A binder for this site on a bacterial VapC family toxin, from a type II toxin-antitoxin system, faces a mixed chemical problem. The surface combines phenylalanines and leucines with acidic side chains and exposed backbone. Covering the oily parts is generally favorable, but polar groups that lose their water in the process need new partners.

Target sequence: MSLLLDTHAFAWFFLGTGLPRSVRELIEDYEAEIFVSAISAYEIALKYRLGLWPDAGPLVAEFDILTEQAHFQTLDVCAHHAIRAGLLATVHRDPFDRIIVAQAGAERLRIVSKDRQLGALGAEVVWV

The starting design was a helical minibinder of 72 residues: QREEETEAERRRRRRERRRGRSPETRIFIRGVRAFLQLYRKARKKSGDPEDDESDNEEFRSFLERLLEEIRR

In silico complex, binder last:
Amino acid sequence: MSLLLDTHAFAWFFLGTGLPRSVRELIEDYEAEIFVSAISAYEIALKYRLGLWPDAGPLVAEFDILTEQAHFQTLDVCAHHAIRAGLLATVHRDPFDRIIVAQAGAERLRIVSKDRQLGALGAEVVWV
Amino acid sequence: QREEETEAERRRRRRERRRGRSPETRIFIRGVRAFLQLYRKARKKSGDPEDDESDNEEFRSFLERLLEEIRR
């Protein structure tokens, strides 16, 4: 199963809060192929810099080691992803969500997210 | 005596080997969570931010020690 973590699911996985056990176990399954978007790294860094997410500082500081050791694959955001995100036909305004949904569609990934409303953007959303 | 394993036994063994992340990965993740939970509590966030660069250096050092222990 190939899964793209949204920003909060990624962060909560390392912070040890916010994920139900079943979701954490899904991400930890050896057969699961786990992706995280580069746009999530940007979102975490931005929210940390703005003081909106102070607990995320270690995730910003060591993003590469954490993702590498967890065997997550980082997805670059290419122009095609950005164009696809800009063209999504909904009123949803969060550009981070739009990029993540567009990447999931282009790469045929299911999204791990607590926000089931991402389905309105066309995503397949996984959350127990 | 029988030296060959059945196909069902091979499939079960593969599932068992592939179930969950490797032991090293699981230990790493658990160590990170433990550190970050204790770190948050120890900072207490008494209303004043501490030196973030010093905190980041402490976390980096912890990660290095953790990885050395796992790979021993």

All structures and effects on binding described here came from computation, and none was measured. A script chose the mutations, and each candidate was built on and compared with the template, meaning the best design up to that point. Mutations always refer to the binder, and target residues are identified as such.

## Candidate 1: R33Y

R33Y, in the binder's second helix, had a strongly negative predicted effect. The arginine had lain against target F14, G16 and R24, hydrogen-bonded to the backbone of target F13 and formed a salt bridge with target E28. With tyrosine, the binder could no longer be placed reliably. A rigid, neutral ring probably could not replace that combination of reach and charge, even though it removed a like charge near target R24.

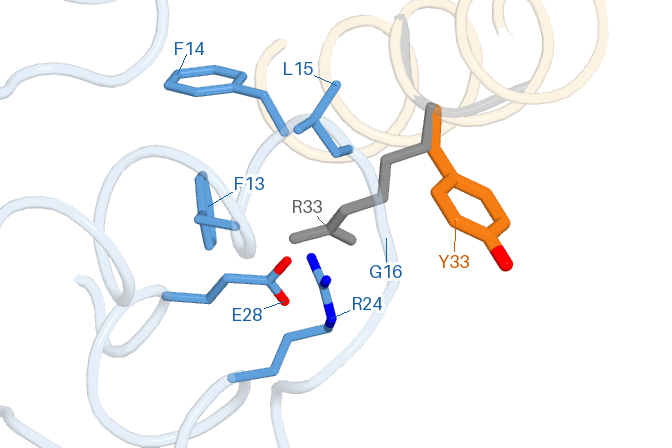
R33Y beside target F13, F14, R24 and E28, with the old side chain in gray, the new one in orange and target residues in blue. The close-ups each come from a single predicted structure, whose polar contacts are dashed; the text goes by what most predictions agree on, which may be fewer bonds.

## Candidate 2: R40M

For R40M, farther along the same helix, the predicted effect was neutral. Methionine gave up the arginine's salt bridge with target D55, but stayed against that residue and also reached target L15. Binder R43 took over the salt bridge, and binder Q37 gained a hydrogen bond to the backbone of target L15. Gains and losses may have balanced, and the template was unchanged.

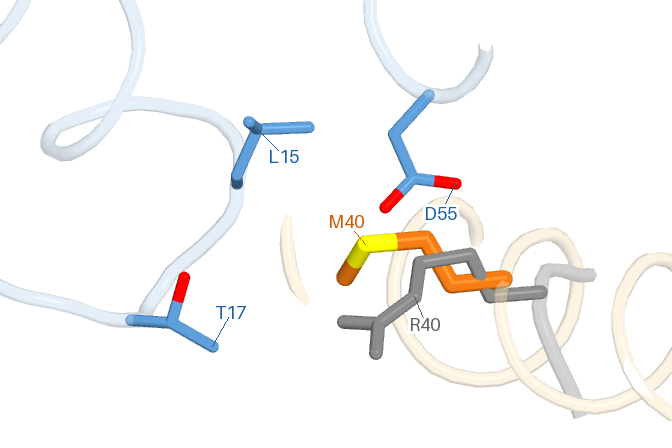
R40M with target L15, T17 and D55.

## Candidate 3: R21E

The predicted effect of R21E, in the loop between the first two helices, was strongly negative. R21 had rested against target E28 and shared a backbone-to-backbone hydrogen bond with it, whereas the mutant had no dependable binding arrangement. Glutamate could in principle make the same backbone bond, so the side chain was the likelier cause: it brought negative charge toward the acidic stretch around target E28 and D29.

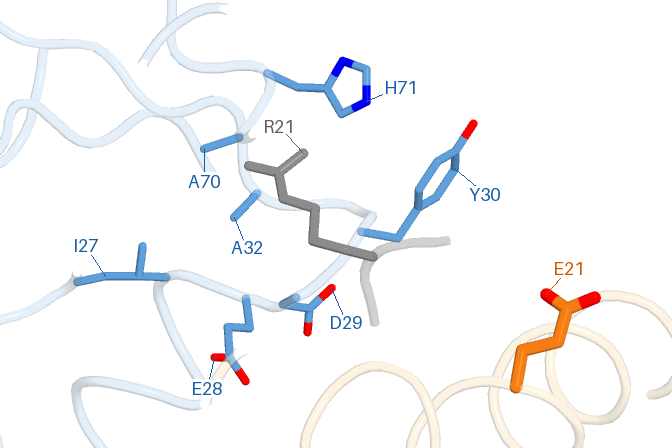
R21E laid onto the earlier design's pose, near target E28, D29, Y30, A32, A70 and H71.

## Candidate 4: A42R and L67I

Together, A42R in the second helix and L67I in the third had a positive predicted effect. Position 42 had no consistent target contact before or after, and I67 met target Q69 just as leucine had. Elsewhere, binder R19, T25 and L63 gained contacts with target H71, A70 and L66, respectively. The helices may have settled a little differently, but neither mutation could be credited alone. Both entered the template.

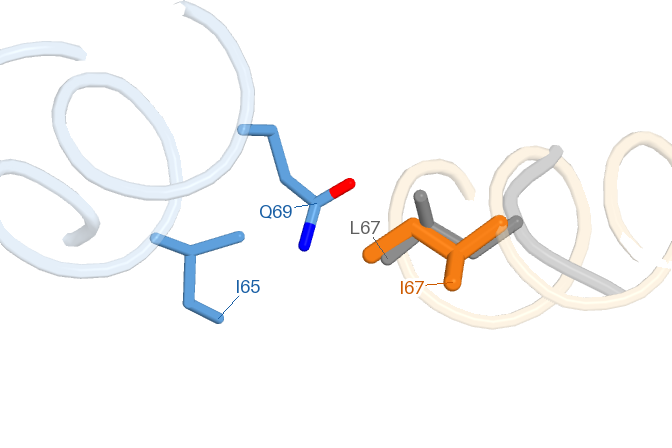
L67I with target I65 and Q69.

## Candidate 5: R40M

Made on the updated template, R40M had a positive predicted effect. Methionine again traded the salt bridge with target D55 for contact with both target L15 and D55. Binder R21 and Q37 gained hydrogen bonds to the backbone of target A70 and G16, respectively, while the recent contacts of binder R19 and L63 lapsed.

A flexible, nonpolar chain plausibly suited the edge of target L15. Yet the same local exchange had been neutral earlier, so any benefit seemed to depend on the surrounding sequence. M40 was carried forward.

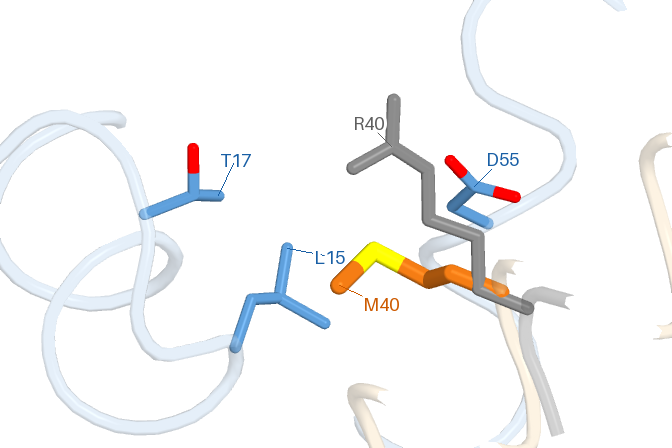
R40M beside target L15, T17 and D55.

## Candidate 6: F59T

F59T, in the third helix, produced a strongly negative predicted effect. The phenylalanine ring had spanned target P58, E62 and L66, while threonine reached only P58. Binder L63 picked up contact with target L66, but a small polar residue at 59 probably left too much of this largely nonpolar surface uncovered. The template kept F59.

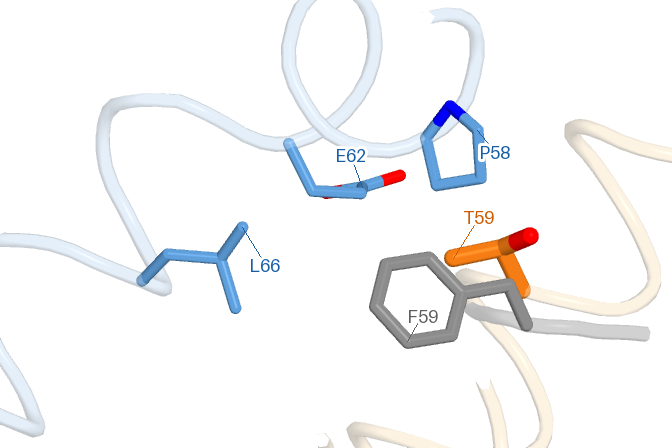
F59T with target P58, E62 and L66.

## Candidate 7: G20F and L63I

Pairing G20F, at the end of the first helix, with L63I in the third gave a neutral predicted effect. Glycine had only grazed target Y30 and H71, and the new ring settled against target A32. Isoleucine kept the leucine's contact with target E62 and added target I65. Binder R26 also formed a salt bridge with target D29. These extra contacts brought no net predicted gain, and neither mutation was retained.

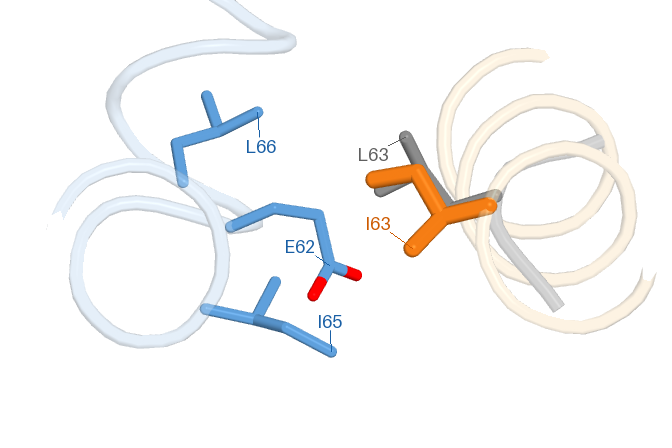
L63I with target E62, I65 and L66.

## Candidate 8: L63G

With L63G, the predicted effect was strongly negative. Leucine had leaned on target E62, and without it the model found no trustworthy placement for the binder. That modest contact hardly explained so large a loss. Glycine removes the side chain and also favors helix fraying, so it may have undermined the third helix and the support for neighboring binder F59.

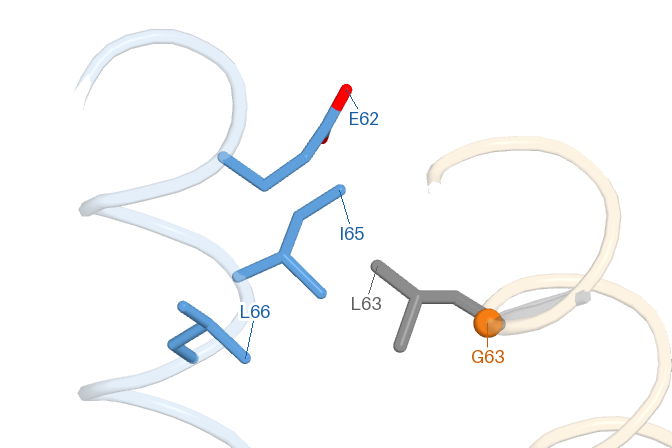
L63G near target E62, I65 and L66.

## Candidate 9: M40Y

M40Y had a negative predicted effect. Tyrosine stayed against target D55 but lost methionine's contact with target L15. Binder Q37 also lost its hydrogen bond to the backbone of target G16, and binder Y39 and R43 parted from target D55 and P54, respectively. The stiff ring seemed to fit less comfortably than methionine and to disturb its neighbors, so M40 stayed.

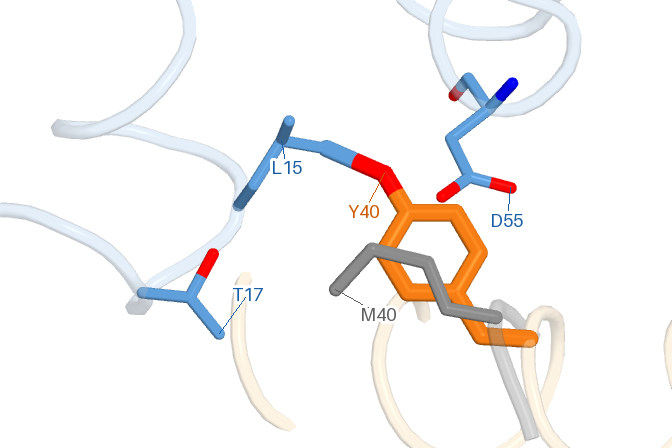
M40Y with target L15, T17 and D55.

## Candidate 10: S22E

A neutral predicted effect followed S22E, in the binder's loop. Glutamate made fuller contact with target Y30 than serine had, and binder R14 and R15 formed salt bridges with target E33 and E31, respectively. Meanwhile, binder R21 and T25 lost their contacts with target A70. One set of interactions appeared to have been exchanged for another, and the mutation was not kept.

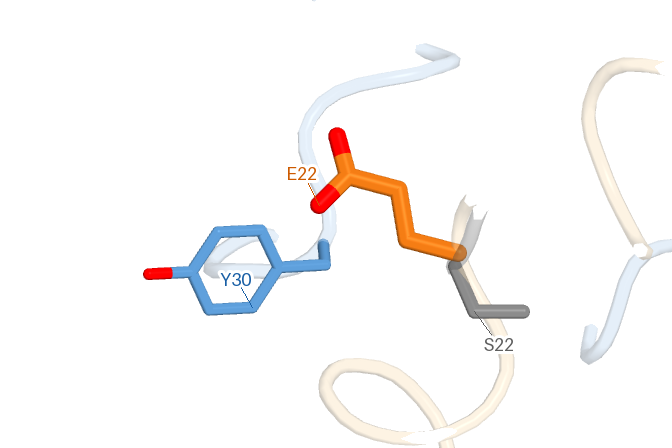
S22E beside target Y30.

## Candidate 11: R21A and M40F

The combination of R21A and M40F had a negative predicted effect. In the template, R21 hydrogen-bonded to the backbone of target I27, A32, A70 and H71 and lay against target E28 and I34. Alanine touched only target Y30. F40 kept methionine's contacts and added target P58, but the binder shifted, separating its L36 from target F14 and breaking the bond from its Q37 to target G16.

Losing the arginine's network was a plausible cause, consistent with R21E. However, a ring at 40 had also fared poorly in M40Y, so the blame could not be divided. Both mutations were discarded.

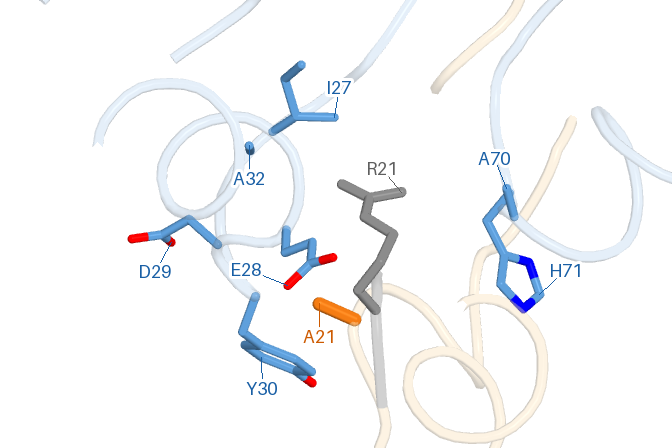
R21A with target I27, E28, Y30, A32, A70 and H71.

## Candidate 12: D52S

D52S, early in the third helix, was neutral in its predicted effect. Aspartate had hydrogen-bonded to target Y48, which the shorter serine only brushed. Such a peripheral bond may be worth little because water can satisfy both partners. The template remained as it was.

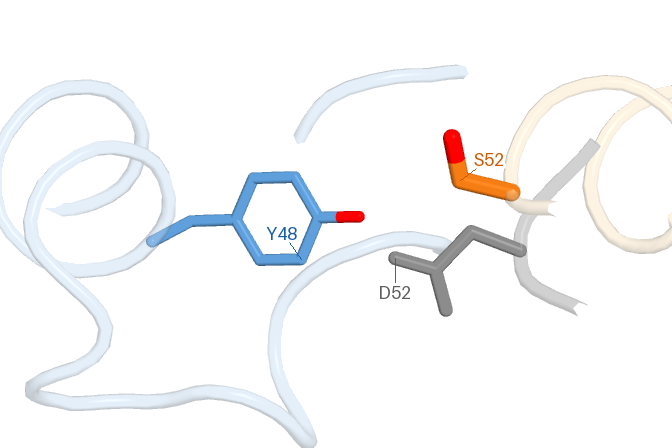
D52S beside target Y48.

## Candidate 13: L63F

The predicted effect was strongly negative for L63F. The ring retained leucine's contact with target E62 and reached target L66, but binder F59 lost its hold on both. The larger residue probably crowded its neighbor out of place. Taken with the glycine and isoleucine candidates, this suggested that position 63 needed a medium-sized aliphatic side chain, and L63 stayed.

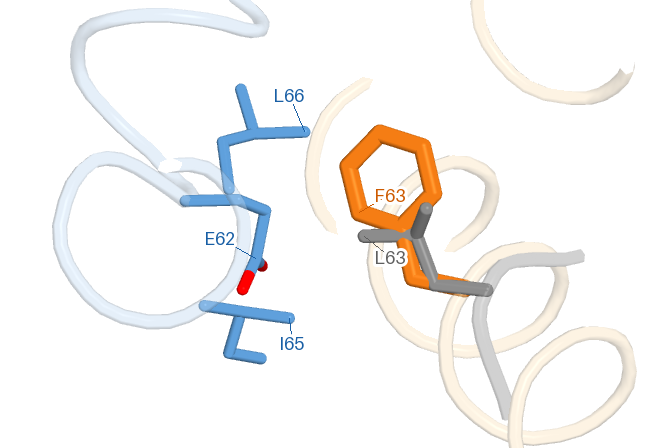
L63F with target E62, I65 and L66.

## Candidate 14: R11W

R11W, in the first helix, had no appreciable predicted effect. Neither arginine nor tryptophan maintained contact with the target, so the large aromatic surface apparently had nothing to bury itself against. It was not adopted.

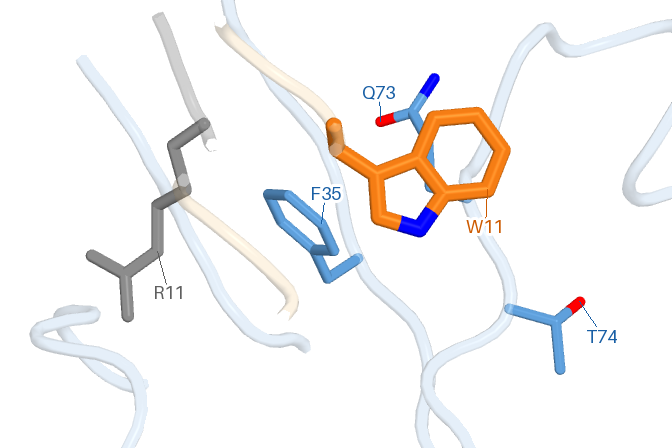
R11W, with the old binder laid onto the new pose, and target F35, Q73 and T74.

## Candidate 15: N56I

For N56I, in the third helix, the predicted effect was positive. Asparagine had touched target A61, whereas isoleucine lay against target G57 and P58, and binder L63 regained contact with target L66. Glycine and proline present a compact surface that a branched hydrocarbon can cover without burying a polar amide, which may explain the gain. I56 joined the template.

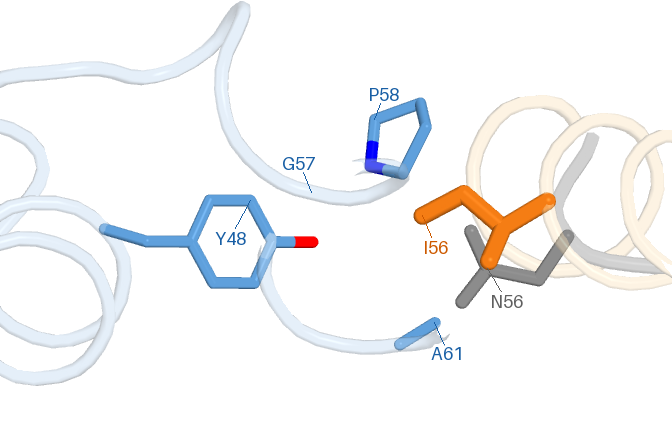
N56I with target Y48, G57, P58 and A61.

## Candidate 16: D52P

The predicted effect of D52P was neutral. Proline gave up the hydrogen bond to target Y48 and remained only faintly in touch with it, while binder I56 added contact with target A61. As with serine, the bond seemed dispensable, and proline is often tolerated near the start of a helix. D52 was left in place.

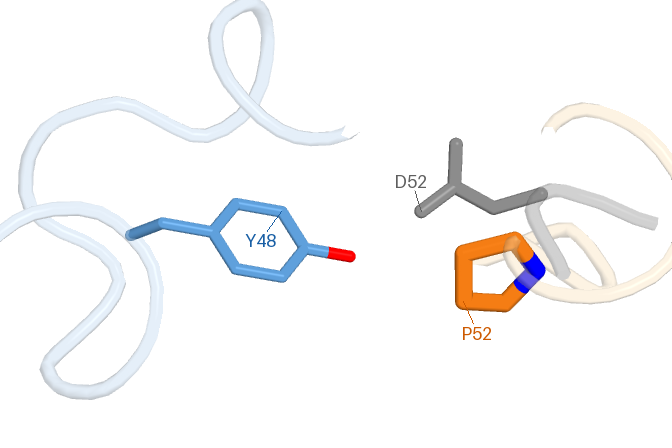
D52P beside target Y48.

## Candidate 17: K44A

Shortening a second-helix lysine with K44A had a negligible predicted effect. Neither side chain made lasting contact with the target, so the lost charge probably mattered little. The template did not change.

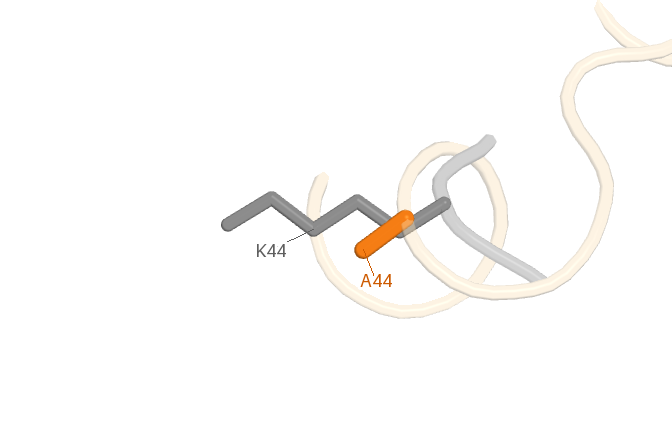
K44A, with no target residue close enough to be drawn.

## Candidate 18: R14V

R14V, in the first helix, gave a neutral predicted effect. Arginine had touched target E31, while valine had no stable partner, and binder R60 gained contact with target I65. The arginine's contact appeared to contribute little, and the mutation was not carried forward.

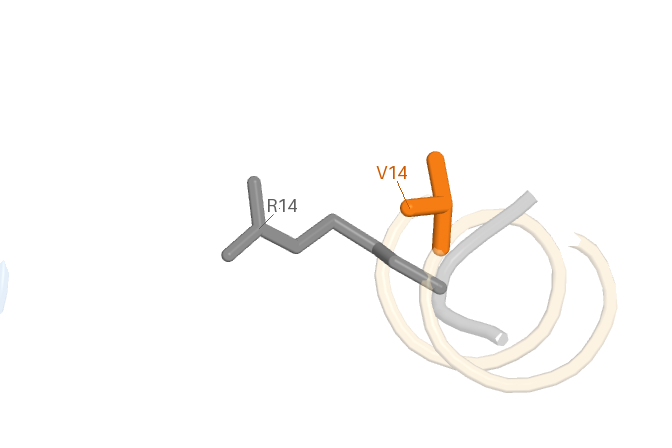
R14V, with the old binder laid onto the new pose and no target residue close enough to be drawn.

## What the predictions favored

Candidate 15 was the best design overall, carrying R40M, A42R, N56I and L67I. Its interface was modelled with confidence, and its predicted binding was far better than that of the starting design.

Final sequence: QREEETEAERRRRRRERRRGRSPETRIFIRGVRAFLQLYMKRRKKSGDPEDDESDIEEFRSFLERLIEEIRR

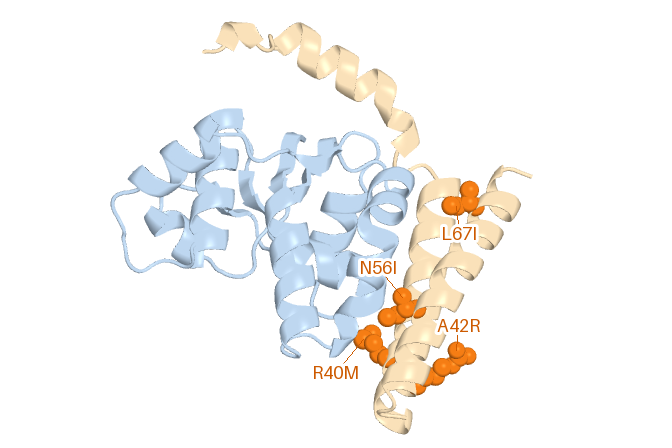
The whole final complex, with the target in pale blue, the binder in pale orange and side chains that differ from the start as orange spheres.

The predictions favored a nonpolar center with well-placed arginines beside it. Binder R21 supplied hydrogen bonds to exposed target backbone, and binder R33 linked target E28 with the backbone of target F13. Between the polar regions, binder F28, I29, V32 and L36 covered the patch around target F13, F14, L15 and L66, although these binder positions were never varied.

The preferred side chains elsewhere were a large aromatic at 59 across target P58, E62 and L66, a medium aliphatic at 63, and isoleucine at 56 over target G57 and P58. At 40, flexible methionine suited target L15 once R42 and I67 were present, with binder R43 pairing with target D55. Binder positions 11, 14, 22, 44 and 52 tolerated the changes tried but offered no predicted gain.

The changes to avoid, on these predictions, were replacing the arginines at 21 or 33, shrinking F59, putting glycine or phenylalanine at 63, and placing tyrosine at 40. Added bulk or an extra contact was not enough, particularly when it displaced a neighbor that already fitted the target.